User: The target is an ACT domain-containing protein: MTLSILDGLFSICRLEERPGIPDWVTHGHFFSVTLDDGELSVVCREENVPSDTRQDQGWKCLELEGPLDFTITGIMAAITNPLADAGVSIFVISTYKTEYIMVKEDDLEKATLALTQQGHLVNS

The starting design is a 63-residue minibinder: QRFRLSPDAPVDADREEIRAFLNRILEESGGESLQVNLLVDEDGNVYAFVQYADGSRFLERIR

A model of the two together, with the target as the first chain:
Amino acid sequence: MTLSILDGLFSICRLEERPGIPDWVTHGHFFSVTLDDGELSVVCREENVPSDTRQDQGWKCLELEGPLDFTITGIMAAITNPLADAGVSIFVISTYKTEYIMVKEDDLEKATLALTQQGHLVNS
Amino acid sequence: QRFRLSPDAPVDADREEIRAFLNRILEESGGESLQVNLLVDEDGNVYAFVQYADGSRFLERIR
Repeated sequence: MTLSILDGLFSICRLEERPGIPDWVTHGHFFSVTLDDGELSVVCREENVPSDTRQDQGWKCLELEGPLDFTITGIMAAITNPLADAGVSIFVISTYKTEYIMVKEDDLEKATLALTQQGHLVNS
Repeated sequence: QRFRLSPDAPVDADREEIRAFLNRILEESGGESLQVNLLVDEDGNVYAFVQYADGSRFLERIR
């Protein structure tokens, strides 16, 4: 599989459901908003997040390239198993088109090595 | 029809229009667990991709 490292850093933010999505979330084009049990979780570019926001900073995003057939199983295991074996913590965002694998910036070299050793390509 | 998740795709919609649309989706959900992402097709049409915890998925056009 081929993965592309997206430019920049991302944050995972924890917000209250009310009053809804803050304006800074939609400043960029890439974001993911999750509502669960009254809490909003937002993934977006770190540079857009106000400094006083409850956030987990320093994430890199790997985009799984190419058209994916959602009926094909095992694609994600082929990516996530090498990362787990290397001790890399991940966060996954699944969309209609593809998967995004988030890794801590400090783990990026280790993640890249684990993936390339399994025959995957990692582009920056 | 082909879709792209931006960060590198152009978005023709006003950012405030997108935010208002997404907040309406959250409000209409009645507190159900869901995830929302923004998708753009080749023609520049903007969609909310909505996924519920039960596995239901919907694609709603914003513009």

How does it sit?

Reply: All structures and outcomes here are computed, not measured. The binder's first strand pairs with a target strand, Leu34 and Val36 making backbone hydrogen bonds to target Leu35 and Val33. Its helix rests Leu22 and Leu26 against target Ile21, while its Phe49 covers target Thr95 and Tyr96.

User: Will the target be bound less tightly after changing binder asparagine 37 to glycine and phenylalanine 49 to leucine?

Reply: Yes, far less tightly, as predicted. Asn37 hydrogen-bonds to target Ser32, and glycine removes that side chain, while leucine offers less surface than Phe49. No reliable pose emerges, so the cause is uncertain.

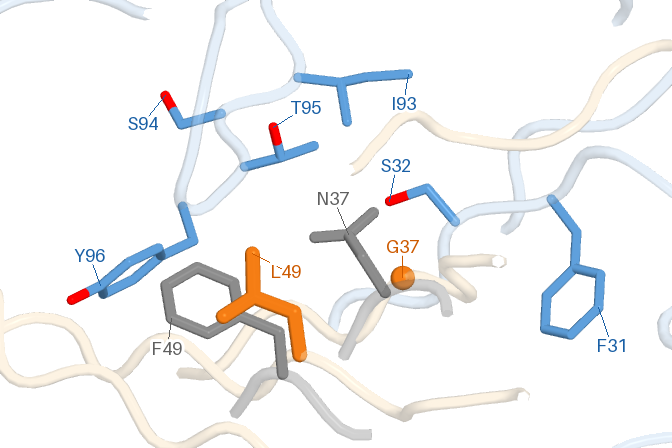
Asparagine 37 to glycine and phenylalanine 49 to leucine near target Ser32 and Tyr96, with old side chains gray, new ones orange and target residues blue. Each close-up shows one of several predicted models, with close polar atoms joined by dashes; the discussion ignores those that don't recur across predictions.

User: Changing glutamine 35 to glutamate and glutamine 51 to methionine would impair recognition. True?

Reply: True, predicted recognition suffers. Position 35 switches its hydrogen bond from target Thr34 to Ser32. Methionine touches target Ser94 but loses glutamine's bond to that backbone. New contacts elsewhere apparently don't compensate.

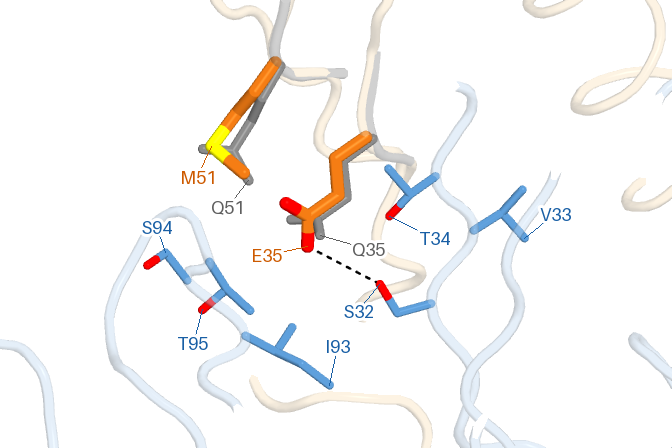
Glutamine 35 to glutamate and glutamine 51 to methionine near target Ser32, Thr34 and Ser94.

User: Briefly: glutamine 35 to valine plus asparagine 37 to lysine, and binding?

Reply: They greatly impair predicted binding. The binder can't be placed with confidence. Replacing both amides that bond to target Thr34 and Ser32 is a plausible cause.

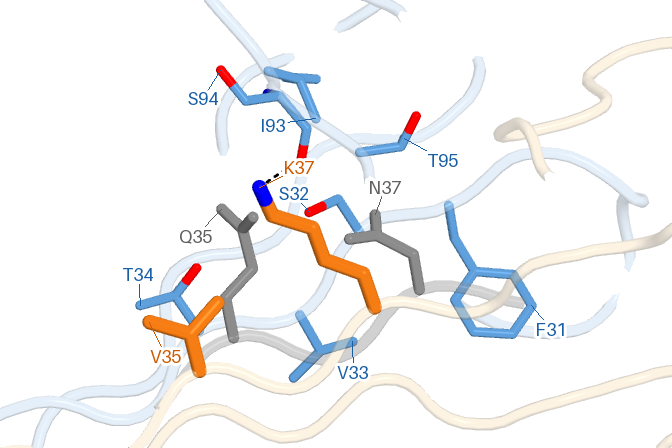
Glutamine 35 to valine and asparagine 37 to lysine near target Ser32 and Thr34.

User: Does serine 29 to arginine do anything to binding at all?

Reply: Yes, it weakens modelled binding. Serine grazes target Leu35 from the helix, whereas arginine finds no lasting partner. The harm may be indirect: Gln35 loses its bond to target Thr34, and Asn37 leaves target Thr95.

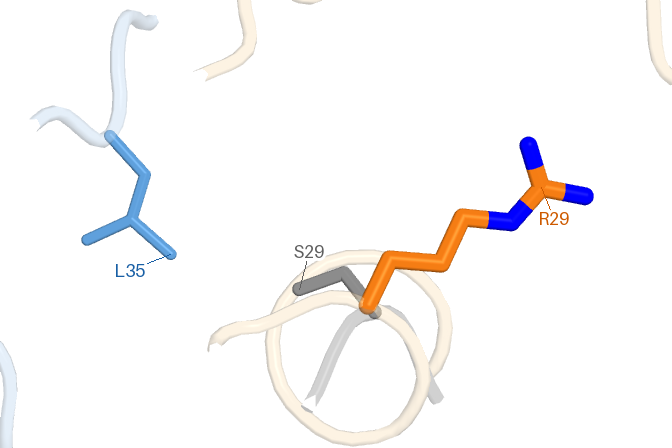
Serine 29 to arginine near target Leu35.

User: Describe the change in predicted affinity from valine 36 to isoleucine and leucine 38 to valine.

Reply: Predicted affinity rises, and this becomes the working design. Position 36 keeps its backbone bond to target Val33, and 38 still meets target Phe31. Some contacts elsewhere disappear, so contacts don't explain the gain. Perhaps another beta-branched residue steadies the strand.

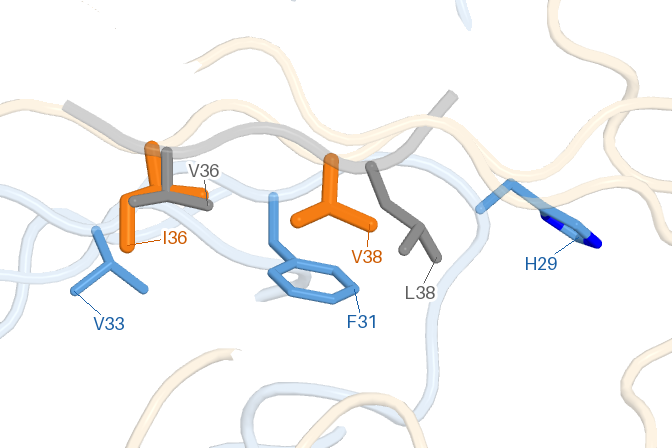
Valine 36 to isoleucine and leucine 38 to valine near target Phe31 and Val33.

User: Is proline 10 to tyrosine with leucine 26 to alanine a gain-of-affinity pair?

Reply: No, it reduces predicted affinity. Leu26 nestles against target Ile21, Leu35 and Leu40, a hydrophobic patch that alanine doesn't reach. That probably matters more than losing Pro10's faint touch on target His29.

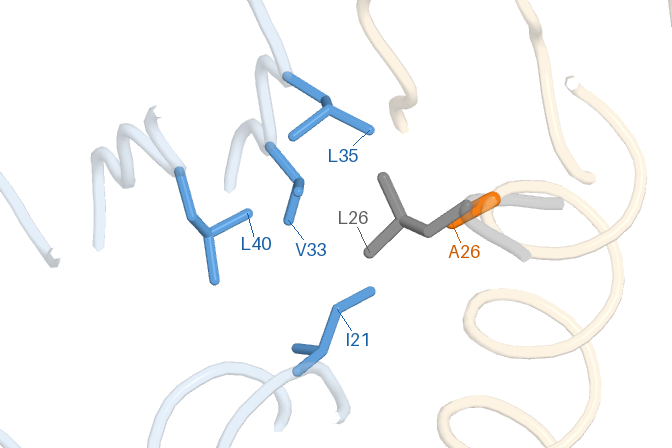
Leucine 26 to alanine near target Ile21, Leu35 and Leu40.

User: Will the target be bound less tightly after leucine 34 to isoleucine and valine 38 to lysine?

Reply: Yes, much less tightly in the prediction. Position 34 stays paired with target Leu35. Lysine reaches the backbone of target Gly28 but puts a charged residue against hydrophobic target Phe31, a likely though unproven cost.

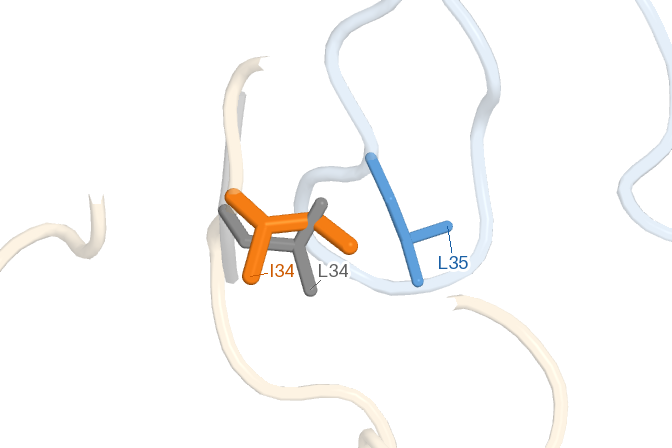
Leucine 34 to isoleucine near target Leu35.

User: Proline 7 to leucine with phenylalanine 49 to valine would impair recognition. True?

Reply: Not true; predicted recognition stays about steady. Pro7 has only a glancing contact with target His29 to lose. Valine still meets target Thr95 and Tyr96, suggesting the ring is dispensable. Neither substitution is kept.

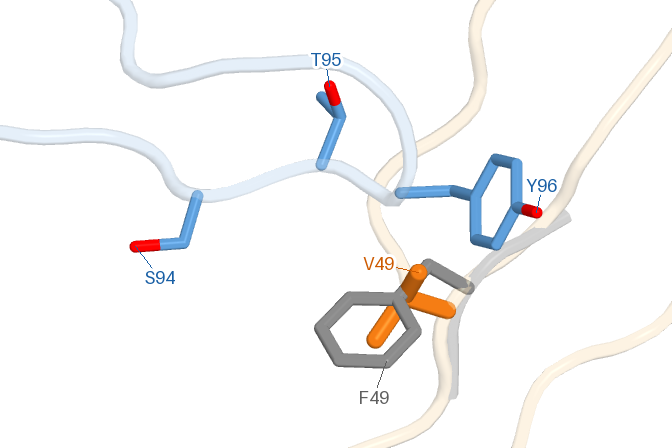
Phenylalanine 49 to valine near target Thr95 and Tyr96.

User: Briefly: proline 7 to valine plus serine 33 to glycine, and binding?

Reply: They sharply impair computed binding. Position 7 still brushes target His29, but glycine loses serine's hydrogen bond to target Asp36 and may loosen the loop entering the paired strand. That makes position 33 the likelier cause.

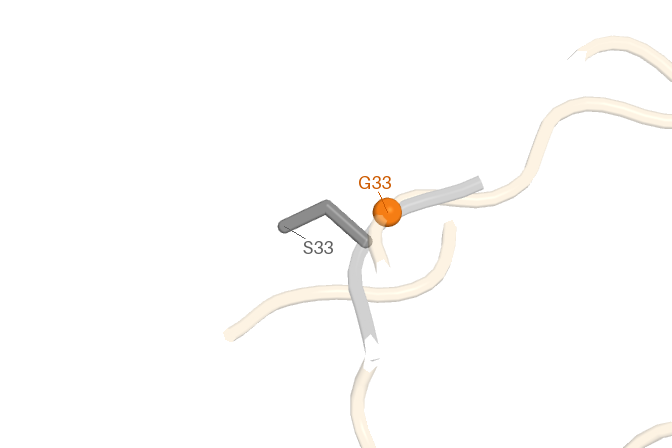
Serine 33 to glycine, with the old binder overlaid on the new pose.

User: Does valine 40 to isoleucine do anything to binding?

Reply: Yes, it strengthens predicted binding and joins the working design. Valine has no stable contact, whereas isoleucine lies against target His29 and pairs with its backbone. The extra carbon may help seat this end of the strand.

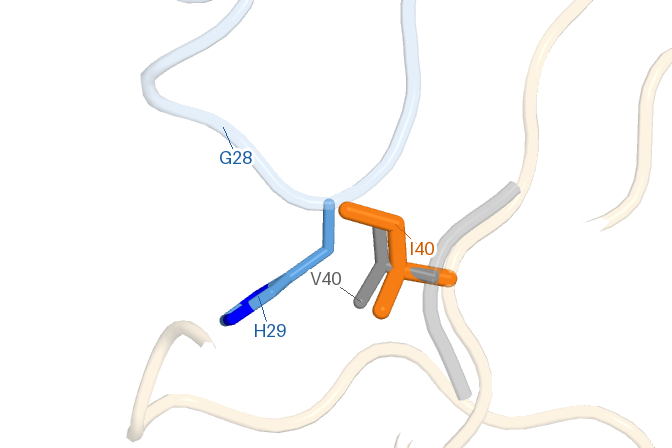
Valine 40 to isoleucine near target Gly28 and His29.

User: Describe the change in predicted affinity from phenylalanine 3 to histidine.

Reply: Predicted affinity holds roughly steady. This loop residue trades packing against target Lys97 for light touches on target Ile5, Leu6 and Ser124, suggesting that packing matters little. Phe3 stays.

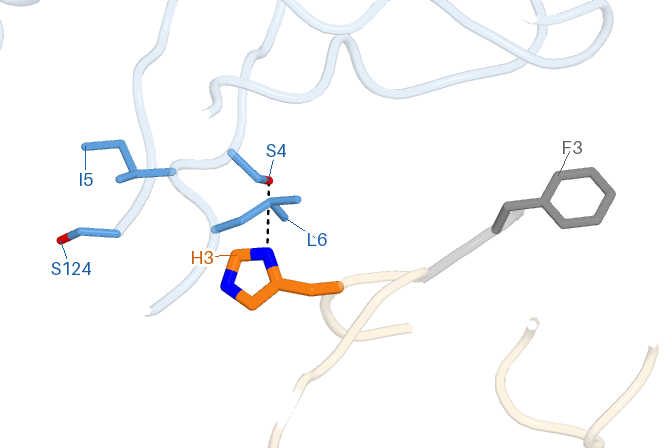
Phenylalanine 3 to histidine near target Ile5, Leu6 and Ser124, with the old binder overlaid.

User: Is leucine 5 to phenylalanine with glutamine 35 to histidine a gain-of-affinity pair?

Reply: No, expected affinity drops. Histidine keeps the bond to target Thr34 and adds one to target Ser32, but phenylalanine loses leucine's contacts with target Leu6, His29 and Phe30. Asn37 also leaves target Ile93. Either substitution could be responsible.

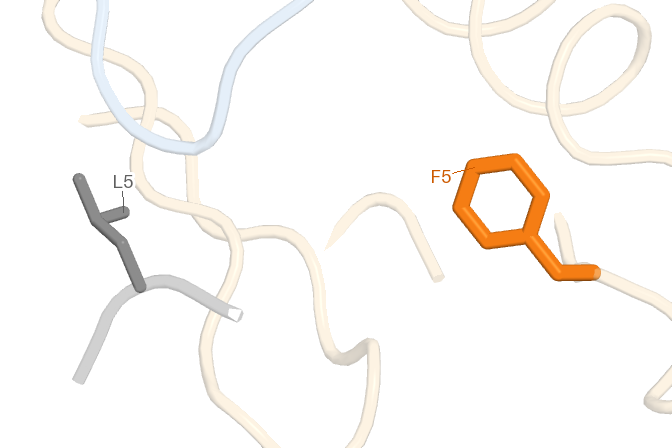
Leucine 5 to phenylalanine, with the old binder overlaid on the new pose.

User: Will the target be bound less tightly after alanine 9 to glutamate?

Reply: No, about equally tightly, by prediction. A slight touch on target His29 becomes a hydrogen bond, but through the binder's backbone, so the new charge seems to add little. Ala9 stays.

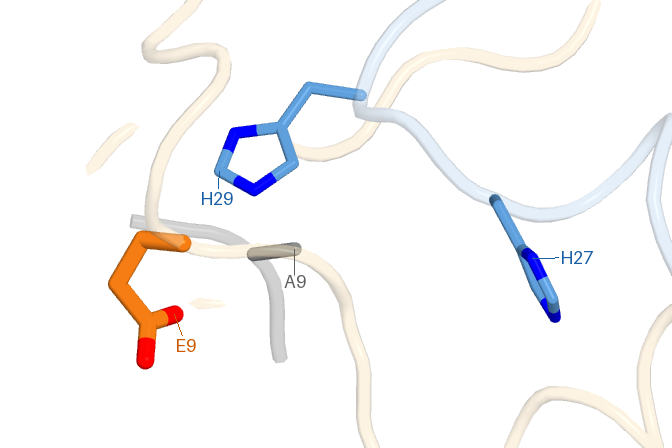
Alanine 9 to glutamate near target His27 and His29.

User: Phenylalanine 3 to tyrosine with proline 10 to arginine would impair recognition. True?

Reply: Not true; modelled recognition hardly moves. Position 3 lets go of target Lys97, and position 10 stays unengaged. Binder Leu5 also sheds contacts, hinting that this loop contributes little. Neither substitution is adopted.

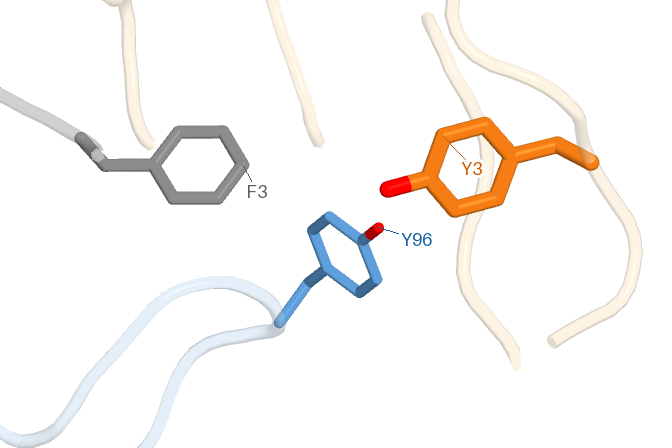
Phenylalanine 3 to tyrosine near target Tyr96, with the old binder overlaid.

User: Briefly: aspartate 14 to threonine plus leucine 39 to threonine, and binding?

Reply: They improve predicted binding, and both enter the working design. Leu39 only skims target His29 and Tyr100, while strand-favoring threonine settles against target Thr95 and Tyr100. Position 14 stays off the target, but its helix gains contacts with target Thr26 and His27 while losing others, so either substitution may help.

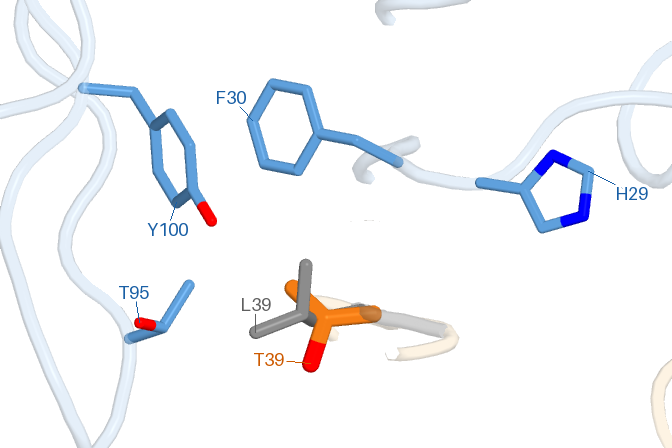
Leucine 39 to threonine near target Thr95 and Tyr100.

User: Does serine 6 to isoleucine with serine 29 to arginine do anything to binding?

Reply: Yes, it weakens predicted binding. Position 6 loses its contact with target His29, and 29 its light touch on target Leu35. Arg29 is unfavorable alone in the starting design, so Ile6 may not be to blame.

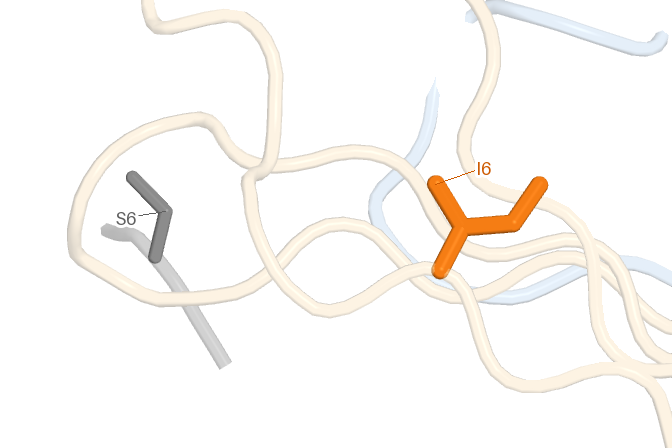
Serine 6 to isoleucine, with the old binder overlaid on the new pose.

User: Which design comes out best?

Reply: The one carrying Thr14, Ile36, Val38, Thr39 and Ile40: QRFRLSPDAPVDATREEIRAFLNRILEESGGESLQINVTIDEDGNVYAFVQYADGSRFLERIR

It is predicted to bind far better than the start, with a confidently modelled interface.

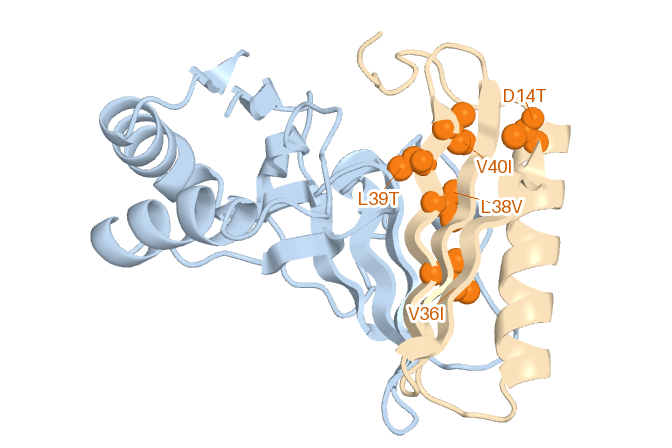
The final complex, target pale blue and binder pale orange, with substituted side chains as orange spheres.

User: What does this target want from a binder?

Reply: The predictions favor a strand whose positions 34, 36, 38 and 40 pair with the backbone of target Leu35, Val33, Phe31 and His29. Beta-branched residues suit it: Ile36, Val38, Thr39 and Ile40, though only Ile40 is tested alone. They also favor neutral hydrogen-bonding side chains, with Ser33, Gln35 and Asn37 facing target Asp36, Thr34 and Ser32, and a sizeable hydrophobic residue at 26 against target Ile21, Leu35 and Leu40.

Binder positions 3, 9 and 49 tolerate some change. The predictions disfavor arginine at 29 and, on the evidence of paired substitutions only, glycine at 33 or 37, lysine at 37 or 38, and alanine at 26.